The starting design is a nanobody (VHH) that rests mainly on two helices of its target, a DUF211 domain-containing protein from Thermoprotei. Every structure and outcome here is computed, and none comes from a binding experiment.

Starting nanobody: QVQLQESGGGLVQAGGSLRLSCVASGRDLDDYSSVWFRQAPGKERKFVAAIIRERTYYAESVKGRFTISRDNAKNTVHLQMNSLKPEDTAVYYCHSQEIETEEKYWGKGTQVTVSS

Target: MIKRLVLDVLIPIKGPSIVDIAENLSRVKGVNAVNITVKEVDVETQNIIVVIEGENIDFGETRVLIEELGGVIHSVDQVVAGKKIVEVPREIYEEL

Backbone model:
Amino acid sequence: MIKRLVLDVLIPIKGPSIVDIAENLSRVKGVNAVNITVKEVDVETQNIIVVIEGENIDFGETRVLIEELGGVIHSVDQVVAGKKIVEVPREIYEEL
Amino acid sequence: QVQLQESGGGLVQAGGSLRLSCVASGRDLDDYSSVWFRQAPGKERKFVAAIIRERTYYAESVKGRFTISRDNAKNTVHLQMNSLKPEDTAVYYCHSQEIETEEKYWGKGTQVTVSS
Repeated sequence: MIKRLVLDVLIPIKGPSIVDIAENLSRVKGVNAVNITVKEVDVETQNIIVVIEGENIDFGETRVLIEELGGVIHSVDQVVAGKKIVEVPREIYEEL
Repeated sequence: QVQLQESGGGLVQAGGSLRLSCVASGRDLDDYSSVWFRQAPGKERKFVAAIIRERTYYAESVKGRFTISRDNAKNTVHLQMNSLKPEDTAVYYCHSQEIETEEKYWGKGTQVTVSS
């Protein structure tokens, strides 16, 4: 059961807005909330951090939707699975 | 080998409707996305609508006017386009991706022209 995904995603500037992406992602099976934060903006692309929380999130649907919207998943930075969320201790986080 | 064939395009007046179809042939697909894209002359190909598993997704510009649906028994995906506008004029492409293998398939496109 996936409860959280944190994705580093590259999107084109001329593609769908982060608002459109967030609204579409919020409809994915198991998703309760979506947060998109812009990390960097380049001439033709944006690098965004996509945080998705919910219950039993469908990763396959999430990945395909991002790709069909024109996004490239650069990395999967965090996955939280199971019956509850376990946060990364500060000591481990600072080494990342 | 999977092949996608679009149909149902044509010329229609503003306010009218068209129903596009995309038929998959070759081997049966099990767990796959079906997506419509469109490309106007001189523009980039843009997302229109998707059906992924049991959920549908839409570009904001077509939400409420277009409906994507899938008939698994006939390996066919439809795009019902209502309240058409001249801005909807484009070549419409069907695209599918197998979710586990990530194999991708494209149709050749069907022209939709909306006259004012």

Numbering is sequential along each chain and follows no antibody scheme. In the binder's CDR2 loop, Tyr57 lies against target Asn24, Arg27, Val28 and Leu65 and hydrogen-bonds to target Glu61. Binder Ile52 covers target Glu61, Val64 and Leu65, while binder Arg53 forms a salt bridge with target Asp58. The binder's Val35, in CDR1, and framework Phe37 meet target Glu68, and CDR3 gathers around target Arg63.

Each trial edits the baseline, meaning the best design so far. Edited residues always belong to the binder.

## Trial 1: Positions 55 and 98

Q: What follows from changing Arg55 to Thr in CDR2 and Glu98 to His in CDR3?

A: The modelled interface improves, and both edits enter the baseline. The long arginine lies against target Val28, Lys29 and Glu61, whereas threonine meets target Arg27. His98 grazes target Arg63, where glutamate has no steady partner, and binder Ser33 gains a hydrogen bond to target Glu68. Removing positive charge near target Arg27 and Lys29 may help, though neither edit is tested alone.

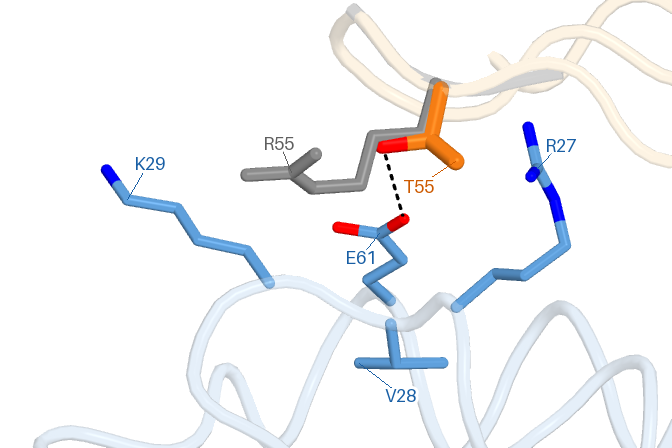
Arg55 to Thr, with the old side chain gray, the new one orange, and target Arg27, Val28, Lys29 and Glu61 blue. Only one of the repeated predictions is pictured each time, with dashes for its possible hydrogen bonds; the text goes by what most predictions agree on, which may be fewer bonds.

## Trial 2: Positions 53 and 97

Q: How do Arg53 to Tyr and, in CDR3, Gln97 to Tyr fare?

A: They are predicted to be very damaging and are dropped. In the baseline, Arg53 pairs with target Asp58, and Gln97 hydrogen-bonds to target Arg63 and Glu68. The variant cannot be placed reliably, so lost charge pairing and added bulk are only plausible causes.

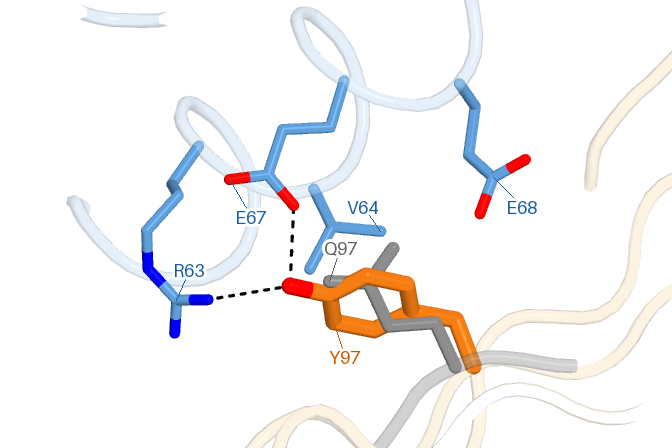
Gln97 to Tyr beside target Arg63, Val64, Glu67 and Glu68.

## Trial 3: Positions 57 and 58

Q: What about Tyr57 to Asn and Tyr58 to Ala, neighbours in CDR2?

A: The variant is far inferior by the score, and the baseline stands. No dependable pose emerges. Tyr57 spans both target helices while Tyr58 only brushes target Asn24, so losing the ring at 57 seems the likelier cause.

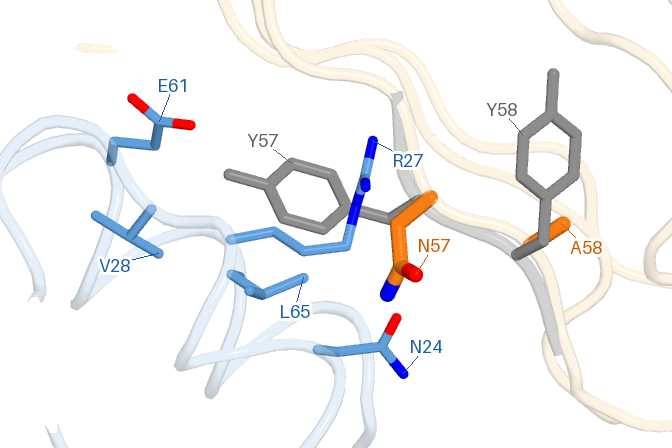
Tyr57 to Asn and Tyr58 to Ala, overlaid on the earlier pose near target Asn24, Arg27, Val28 and Leu65.

## Trial 4: Positions 57 and 99

Q: What comes of Tyr57 to Trp with Ile99 to Leu in CDR3?

A: The modelled interface deteriorates sharply, and neither edit is kept. Ile99 normally rests on target Gly60 and Val64. Tryptophan may be too broad for the tyrosine's site, or leucine's different branching may fit poorly, but the new pose is too uncertain to tell.

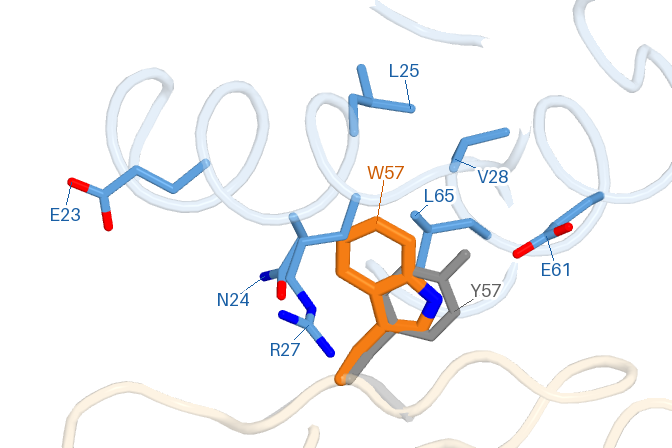
Tyr57 to Trp, overlaid on the earlier pose among target Asn24, Arg27, Val28, Glu61 and Leu65.

## Trial 5: Positions 53 and 99

Q: How does the design respond to Arg53 to Lys and Ile99 to Ala?

A: The pair is predicted to be very harmful and is discarded. With no trustworthy pose, the reasons are inferred. Lysine keeps the charge facing target Asp58 but lacks arginine's forked hydrogen-bonding group, and alanine offers target Val64 much less nonpolar surface.

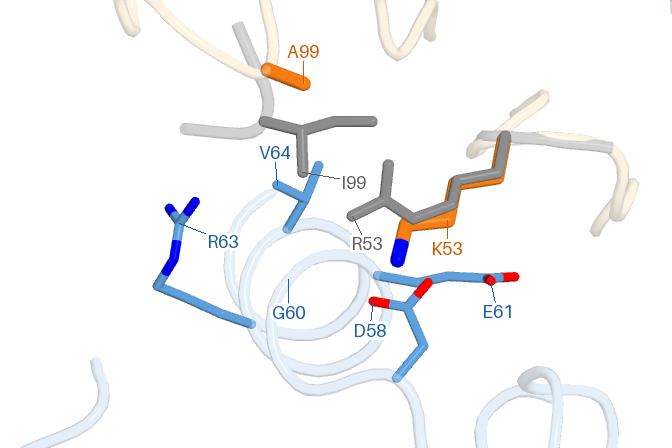
Arg53 to Lys and Ile99 to Ala, overlaid on the earlier pose near target Asp58, Gly60 and Val64.

## Trial 6: Positions 57 and 100

Q: What is the effect of Tyr57 to Phe with Glu100 to Leu in CDR3?

A: The edits are predicted to be tolerated, with about the same result, so the baseline stays. Phenylalanine loses the hydrogen bond to target Glu61 but keeps the packing on target Asn24, Arg27, Val28 and Leu65, suggesting that the ring matters more than its hydroxyl. Position 100 skims target Arg63 either way, while nearby CDR3 residues trade side-chain hydrogen bonds for backbone ones.

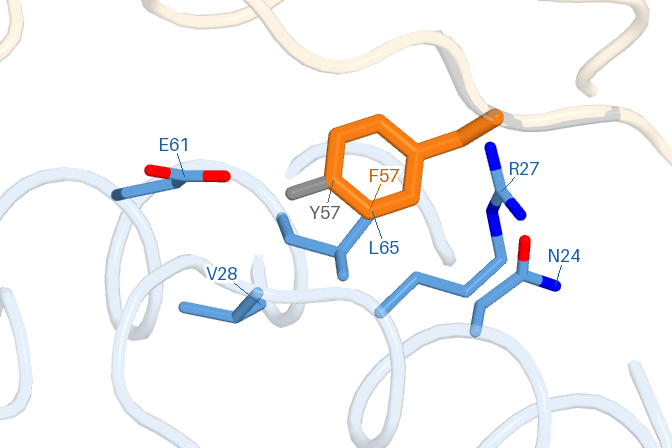
Tyr57 to Phe among target Asn24, Arg27, Val28, Glu61 and Leu65.

## Trial 7: Positions 35, 52 and 53

Q: What happens with Val35 to Ile, Ile52 to Met and Arg53 to Gly?

A: By the score this variant is far inferior, and it is set aside. It finds no convincing position on the target. Glycine cannot form the salt bridge to target Asp58, and the longer side chains may disturb packing around target Val64 and Glu68, but these effects cannot be separated.

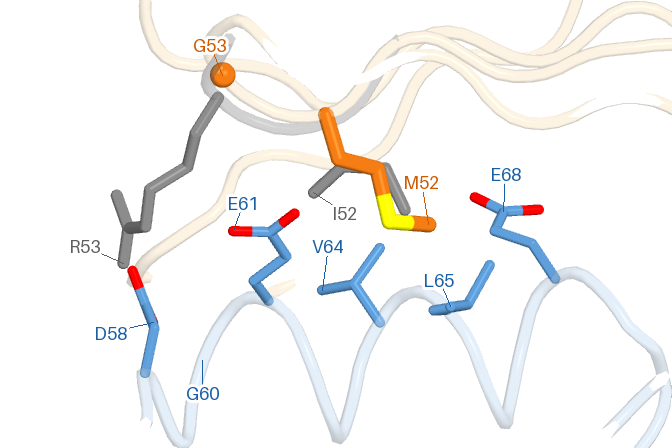
Ile52 to Met and Arg53 to Gly, overlaid on the earlier pose near target Asp58, Glu61, Val64 and Leu65.

## Trial 8: Positions 33 and 35

Q: How do two CDR1 edits, Ser33 to Pro and Val35 to Arg, turn out?

A: They are predicted to be severely damaging, leaving the baseline unchanged. Arginine might seem a natural partner for target Glu68, yet no reliable complex results. It may be too large for valine's space, and proline lacks the hydroxyl that Ser33 offers the same glutamate.

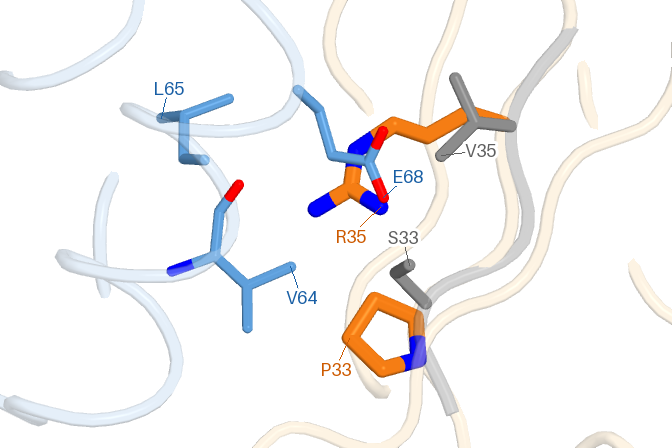
Ser33 to Pro and Val35 to Arg, overlaid on the earlier pose near target Val64, Leu65 and Glu68.

## Trial 9: Positions 35 and 98

Q: What results from Val35 to His and His98 to Gln?

A: The modelled interface deteriorates greatly, so both are dropped. The variant's placement is unresolved. Since His98 is peripheral while Val35 sits against target Glu68, crowding by a ring at 35 is the likelier explanation.

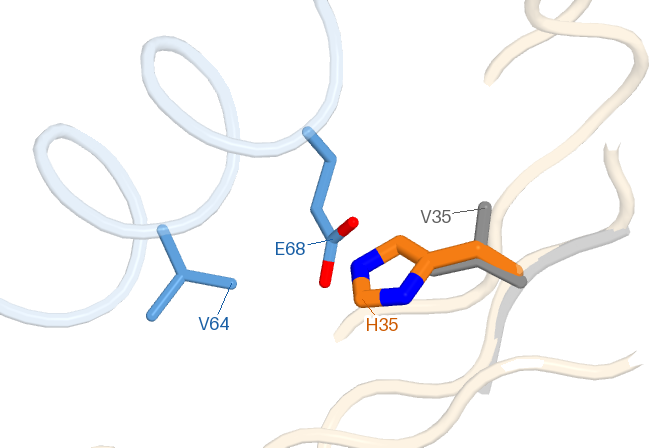
Val35 to His, overlaid on the earlier pose beside target Val64 and Glu68.

## Trial 10: Positions 35, 57 and 98

Q: Where do Val35 to Tyr, Tyr57 to Gln and His98 to Gln lead?

A: Together they are predicted to be highly harmful, and none is retained. There is no credible pose to inspect. Added bulk against target Glu68 and the loss of aromatic packing on target Val28 and Leu65 could each contribute.

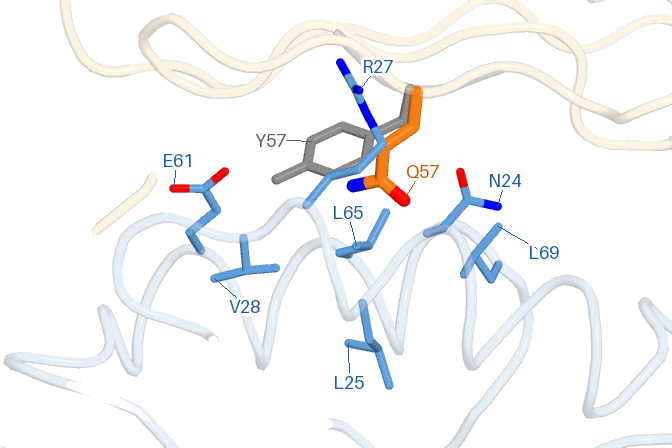
Tyr57 to Gln, overlaid on the earlier pose among target Asn24, Arg27, Val28, Glu61 and Leu65.

## Trial 11: Positions 35 and 58

Q: What about Val35 to Pro with Tyr58 to Met?

A: This variant is superior by the score and becomes the baseline. Proline, compact like valine, still sits against target Glu68, and methionine, like tyrosine, only brushes target Asn24. Elsewhere, binder Phe47 gains packing on target Glu68, binder Gln97 meets target Val64, and binder Thr101 makes a backbone hydrogen bond to target Arg63. Binder His95 and Gln97 lose hydrogen bonds, however, so the contacts do not clearly explain the gain.

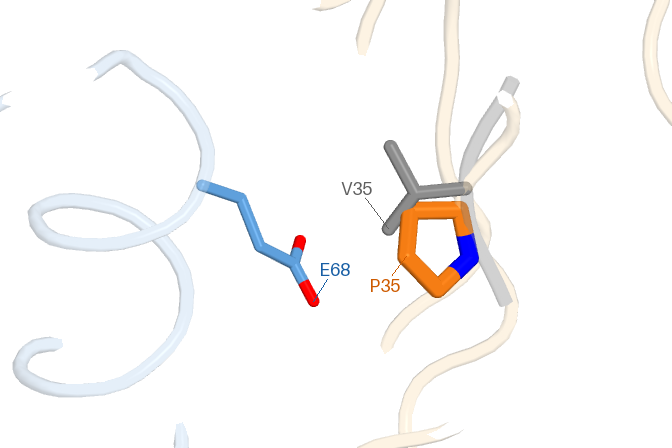
Val35 to Pro beside target Glu68.

## Trial 12: Positions 33, 53 and 57

Q: How do Ser33 to Ala, Arg53 to Trp and Tyr57 to Gln fare?

A: The set is predicted to be very damaging and is rejected. Its pose is uncertain, but it removes the hydroxyl facing target Glu68, the charge facing target Asp58 and the ring between the helices. Any of these losses could matter.

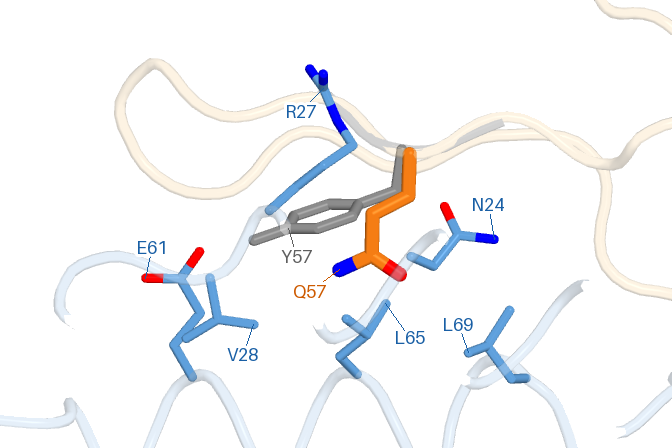
Tyr57 to Gln, overlaid on the earlier pose near target Asn24, Arg27, Val28 and Leu65.

## Trial 13: Positions 97 and 102

Q: What do Gln97 to Met and Glu102 to Gly do in CDR3?

A: They are predicted to be harmless but bring no clear gain, so the baseline holds. Methionine keeps glutamine's packing on target Val64 and gives up its hydrogen bond to target Glu67, which therefore looks dispensable. Glu102 has no steady contact in this baseline, and glycine merely grazes target Arg63.

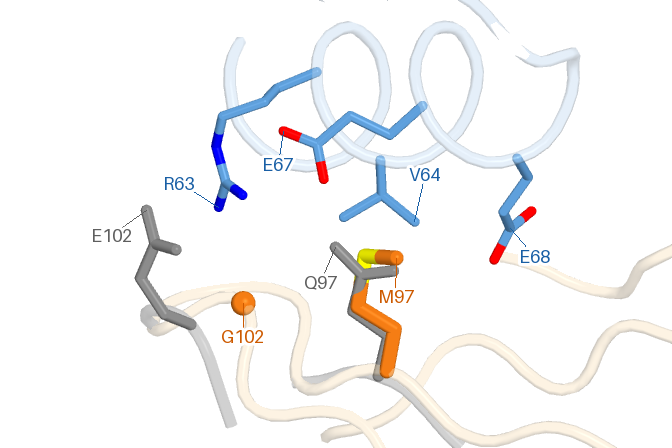
Gln97 to Met and Glu102 to Gly near target Arg63, Val64, Glu67 and Glu68.

## Trial 14: Positions 35, 52 and 101

Q: What follows from Pro35 to Ser, Ile52 to Val and Thr101 to Asp?

A: The modelled interface deteriorates, and the edits are dropped. Serine replaces packing on target Glu68 with a hydrogen bond, and the shorter valine no longer reaches target Leu65. Asp101 keeps the backbone bond to target Arg63, while binder Lys104 gains a salt bridge with target Glu67. The lost nonpolar packing may outweigh the new polar contacts.

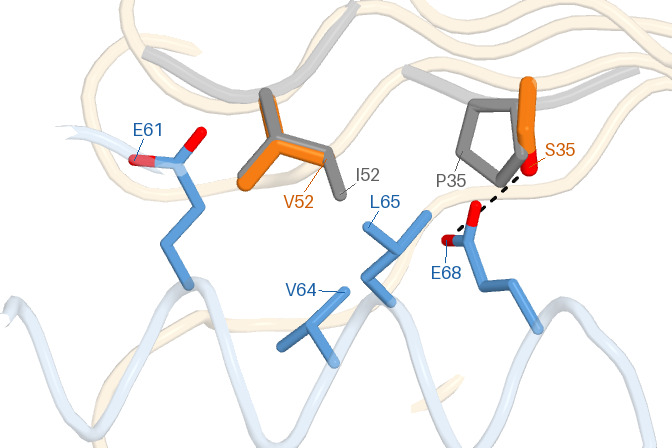
Pro35 to Ser and Ile52 to Val near target Glu61, Val64, Leu65 and Glu68.

## Trial 15: Positions 35, 99 and 100

Q: What happens with Pro35 to Phe, Ile99 to Phe and Glu100 to Asp?

A: The result is far inferior by the score and is not kept. No pose can be trusted. Pro35 and Ile99 sit against target Glu68 and Gly60 respectively, where phenyl rings may not fit. Glu100 makes little contact and is a weaker suspect.

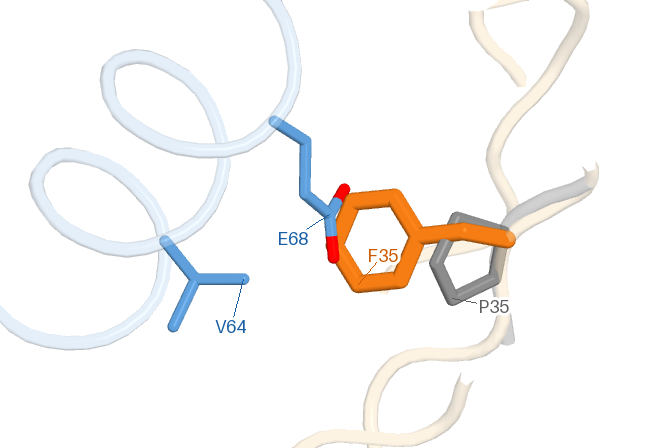
Pro35 to Phe, overlaid on the earlier pose beside target Val64 and Glu68.

## Trial 16: Positions 35, 56 and 97

Q: How does the design respond to Pro35 to Val, Thr56 to Glu in CDR2, and Gln97 to Met?

A: The combination is predicted to be advantageous and becomes the baseline. Val35 keeps the contact with target Glu68, and Met97 trades a hydrogen bond to target Glu67 for packing across target Val64 and Glu68. Glu56 retains the backbone bond to target Arg27 and may add charge attraction. Binder His95 regains its bond to target Glu68, and binder Ile99 its contact with target Val64, though some contacts from trial 11 disappear. No single edit can take the credit.

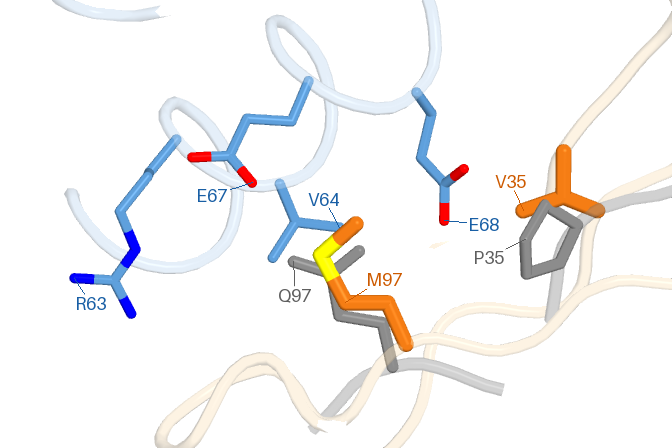
Pro35 to Val and Gln97 to Met near target Arg63, Val64, Glu67 and Glu68.

## Trial 17: Positions 55, 57 and 99

Q: What comes of Thr55 to Ser, Tyr57 to Val and Ile99 to Ala?

A: The modelled interface deteriorates steeply, so the baseline stands. Val57 keeps target Asn24 and Leu65 but loses target Arg27, Val28 and Glu61, and Ala99 loses its packing on target Gly60 and Val64. Ser55 shifts from target Arg27 to Val28 and hydrogen-bonds to target Glu61 and the backbone of target Lys29. These bonds, and new salt bridges elsewhere, apparently cannot replace the missing packing.

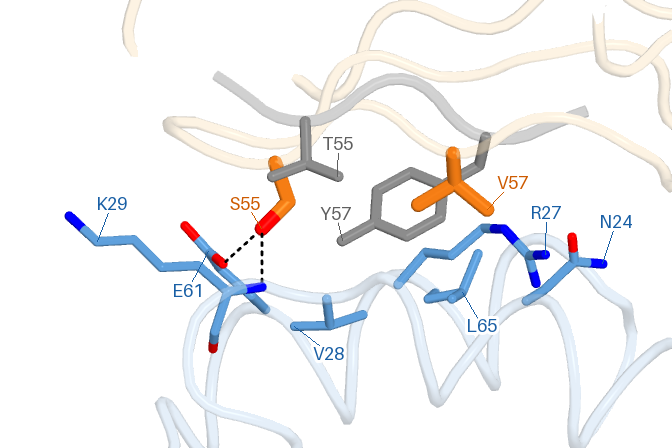
Thr55 to Ser and Tyr57 to Val among target Asn24, Arg27, Val28, Lys29, Glu61 and Leu65.

## Trial 18: Positions 33, 57 and 97

Q: What is the effect of Ser33 to Gly, Tyr57 to Arg and Met97 to Phe?

A: They are predicted to be very harmful and are discarded. The variant has no well-defined pose. Arginine may be repelled by target Arg27, glycine lacks the hydroxyl for target Glu68, and a rigid ring may fit target Val64 and Glu68 less well than flexible methionine.

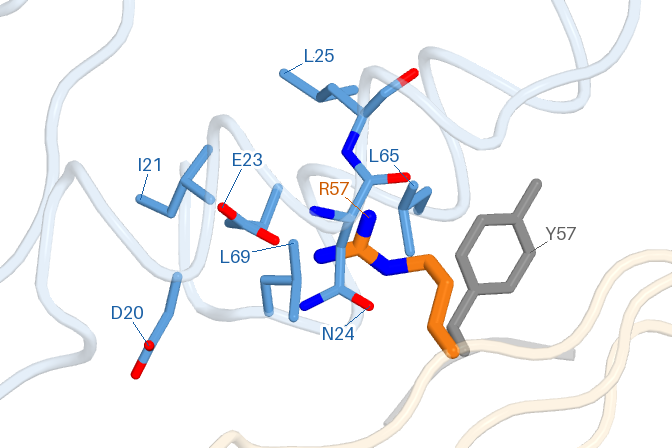
Tyr57 to Arg, overlaid on the earlier pose near target Asp20, Glu23, Asn24, Leu65 and Leu69.

## The resulting design

The best design comes from trial 16 and is far superior to the start by the score, with a confidently predicted interface. It carries Arg55 to Thr, Thr56 to Glu, Tyr58 to Met, Gln97 to Met and Glu98 to His.

Final sequence: QVQLQESGGGLVQAGGSLRLSCVASGRDLDDYSSVWFRQAPGKERKFVAAIIRETEYMAESVKGRFTISRDNAKNTVHLQMNSLKPEDTAVYYCHSMHIETEEKYWGKGTQVTVSS

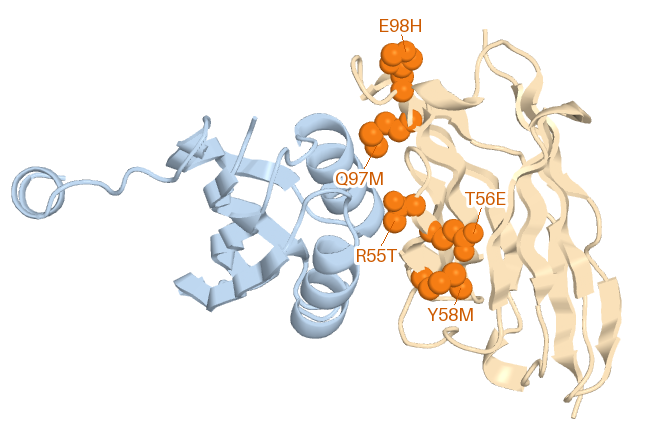
The whole final complex, with the target pale blue, the binder pale orange and the side chains that differ from the start as orange spheres.

The predictions favor closely fitted packing across the two target helices. Binder position 57 suits tyrosine or phenylalanine, and position 35 a compact nonpolar residue, valine or proline, against target Glu68. Binder Ile52, Met97 and Ile99 surround target Val64, with Ile52 also reaching target Leu65, although glutamine serves at 97 too.

Around this core, the favored design pairs binder Arg53 with target Asp58, offers target Glu68 hydrogen bonds from binder Ser33 and His95, and places neutral or acidic residues at 55 and 56 beside target Arg27. Binder positions 58, 100 and 102 appear to allow some variation.

The predictions argue against bulky residues at 35, tryptophan or nonaromatic residues at 57, replacing Ile52, Arg53 or Ile99, and trading packing for extra polar contacts. Because every trial combines edits, each of these preferences remains an inference.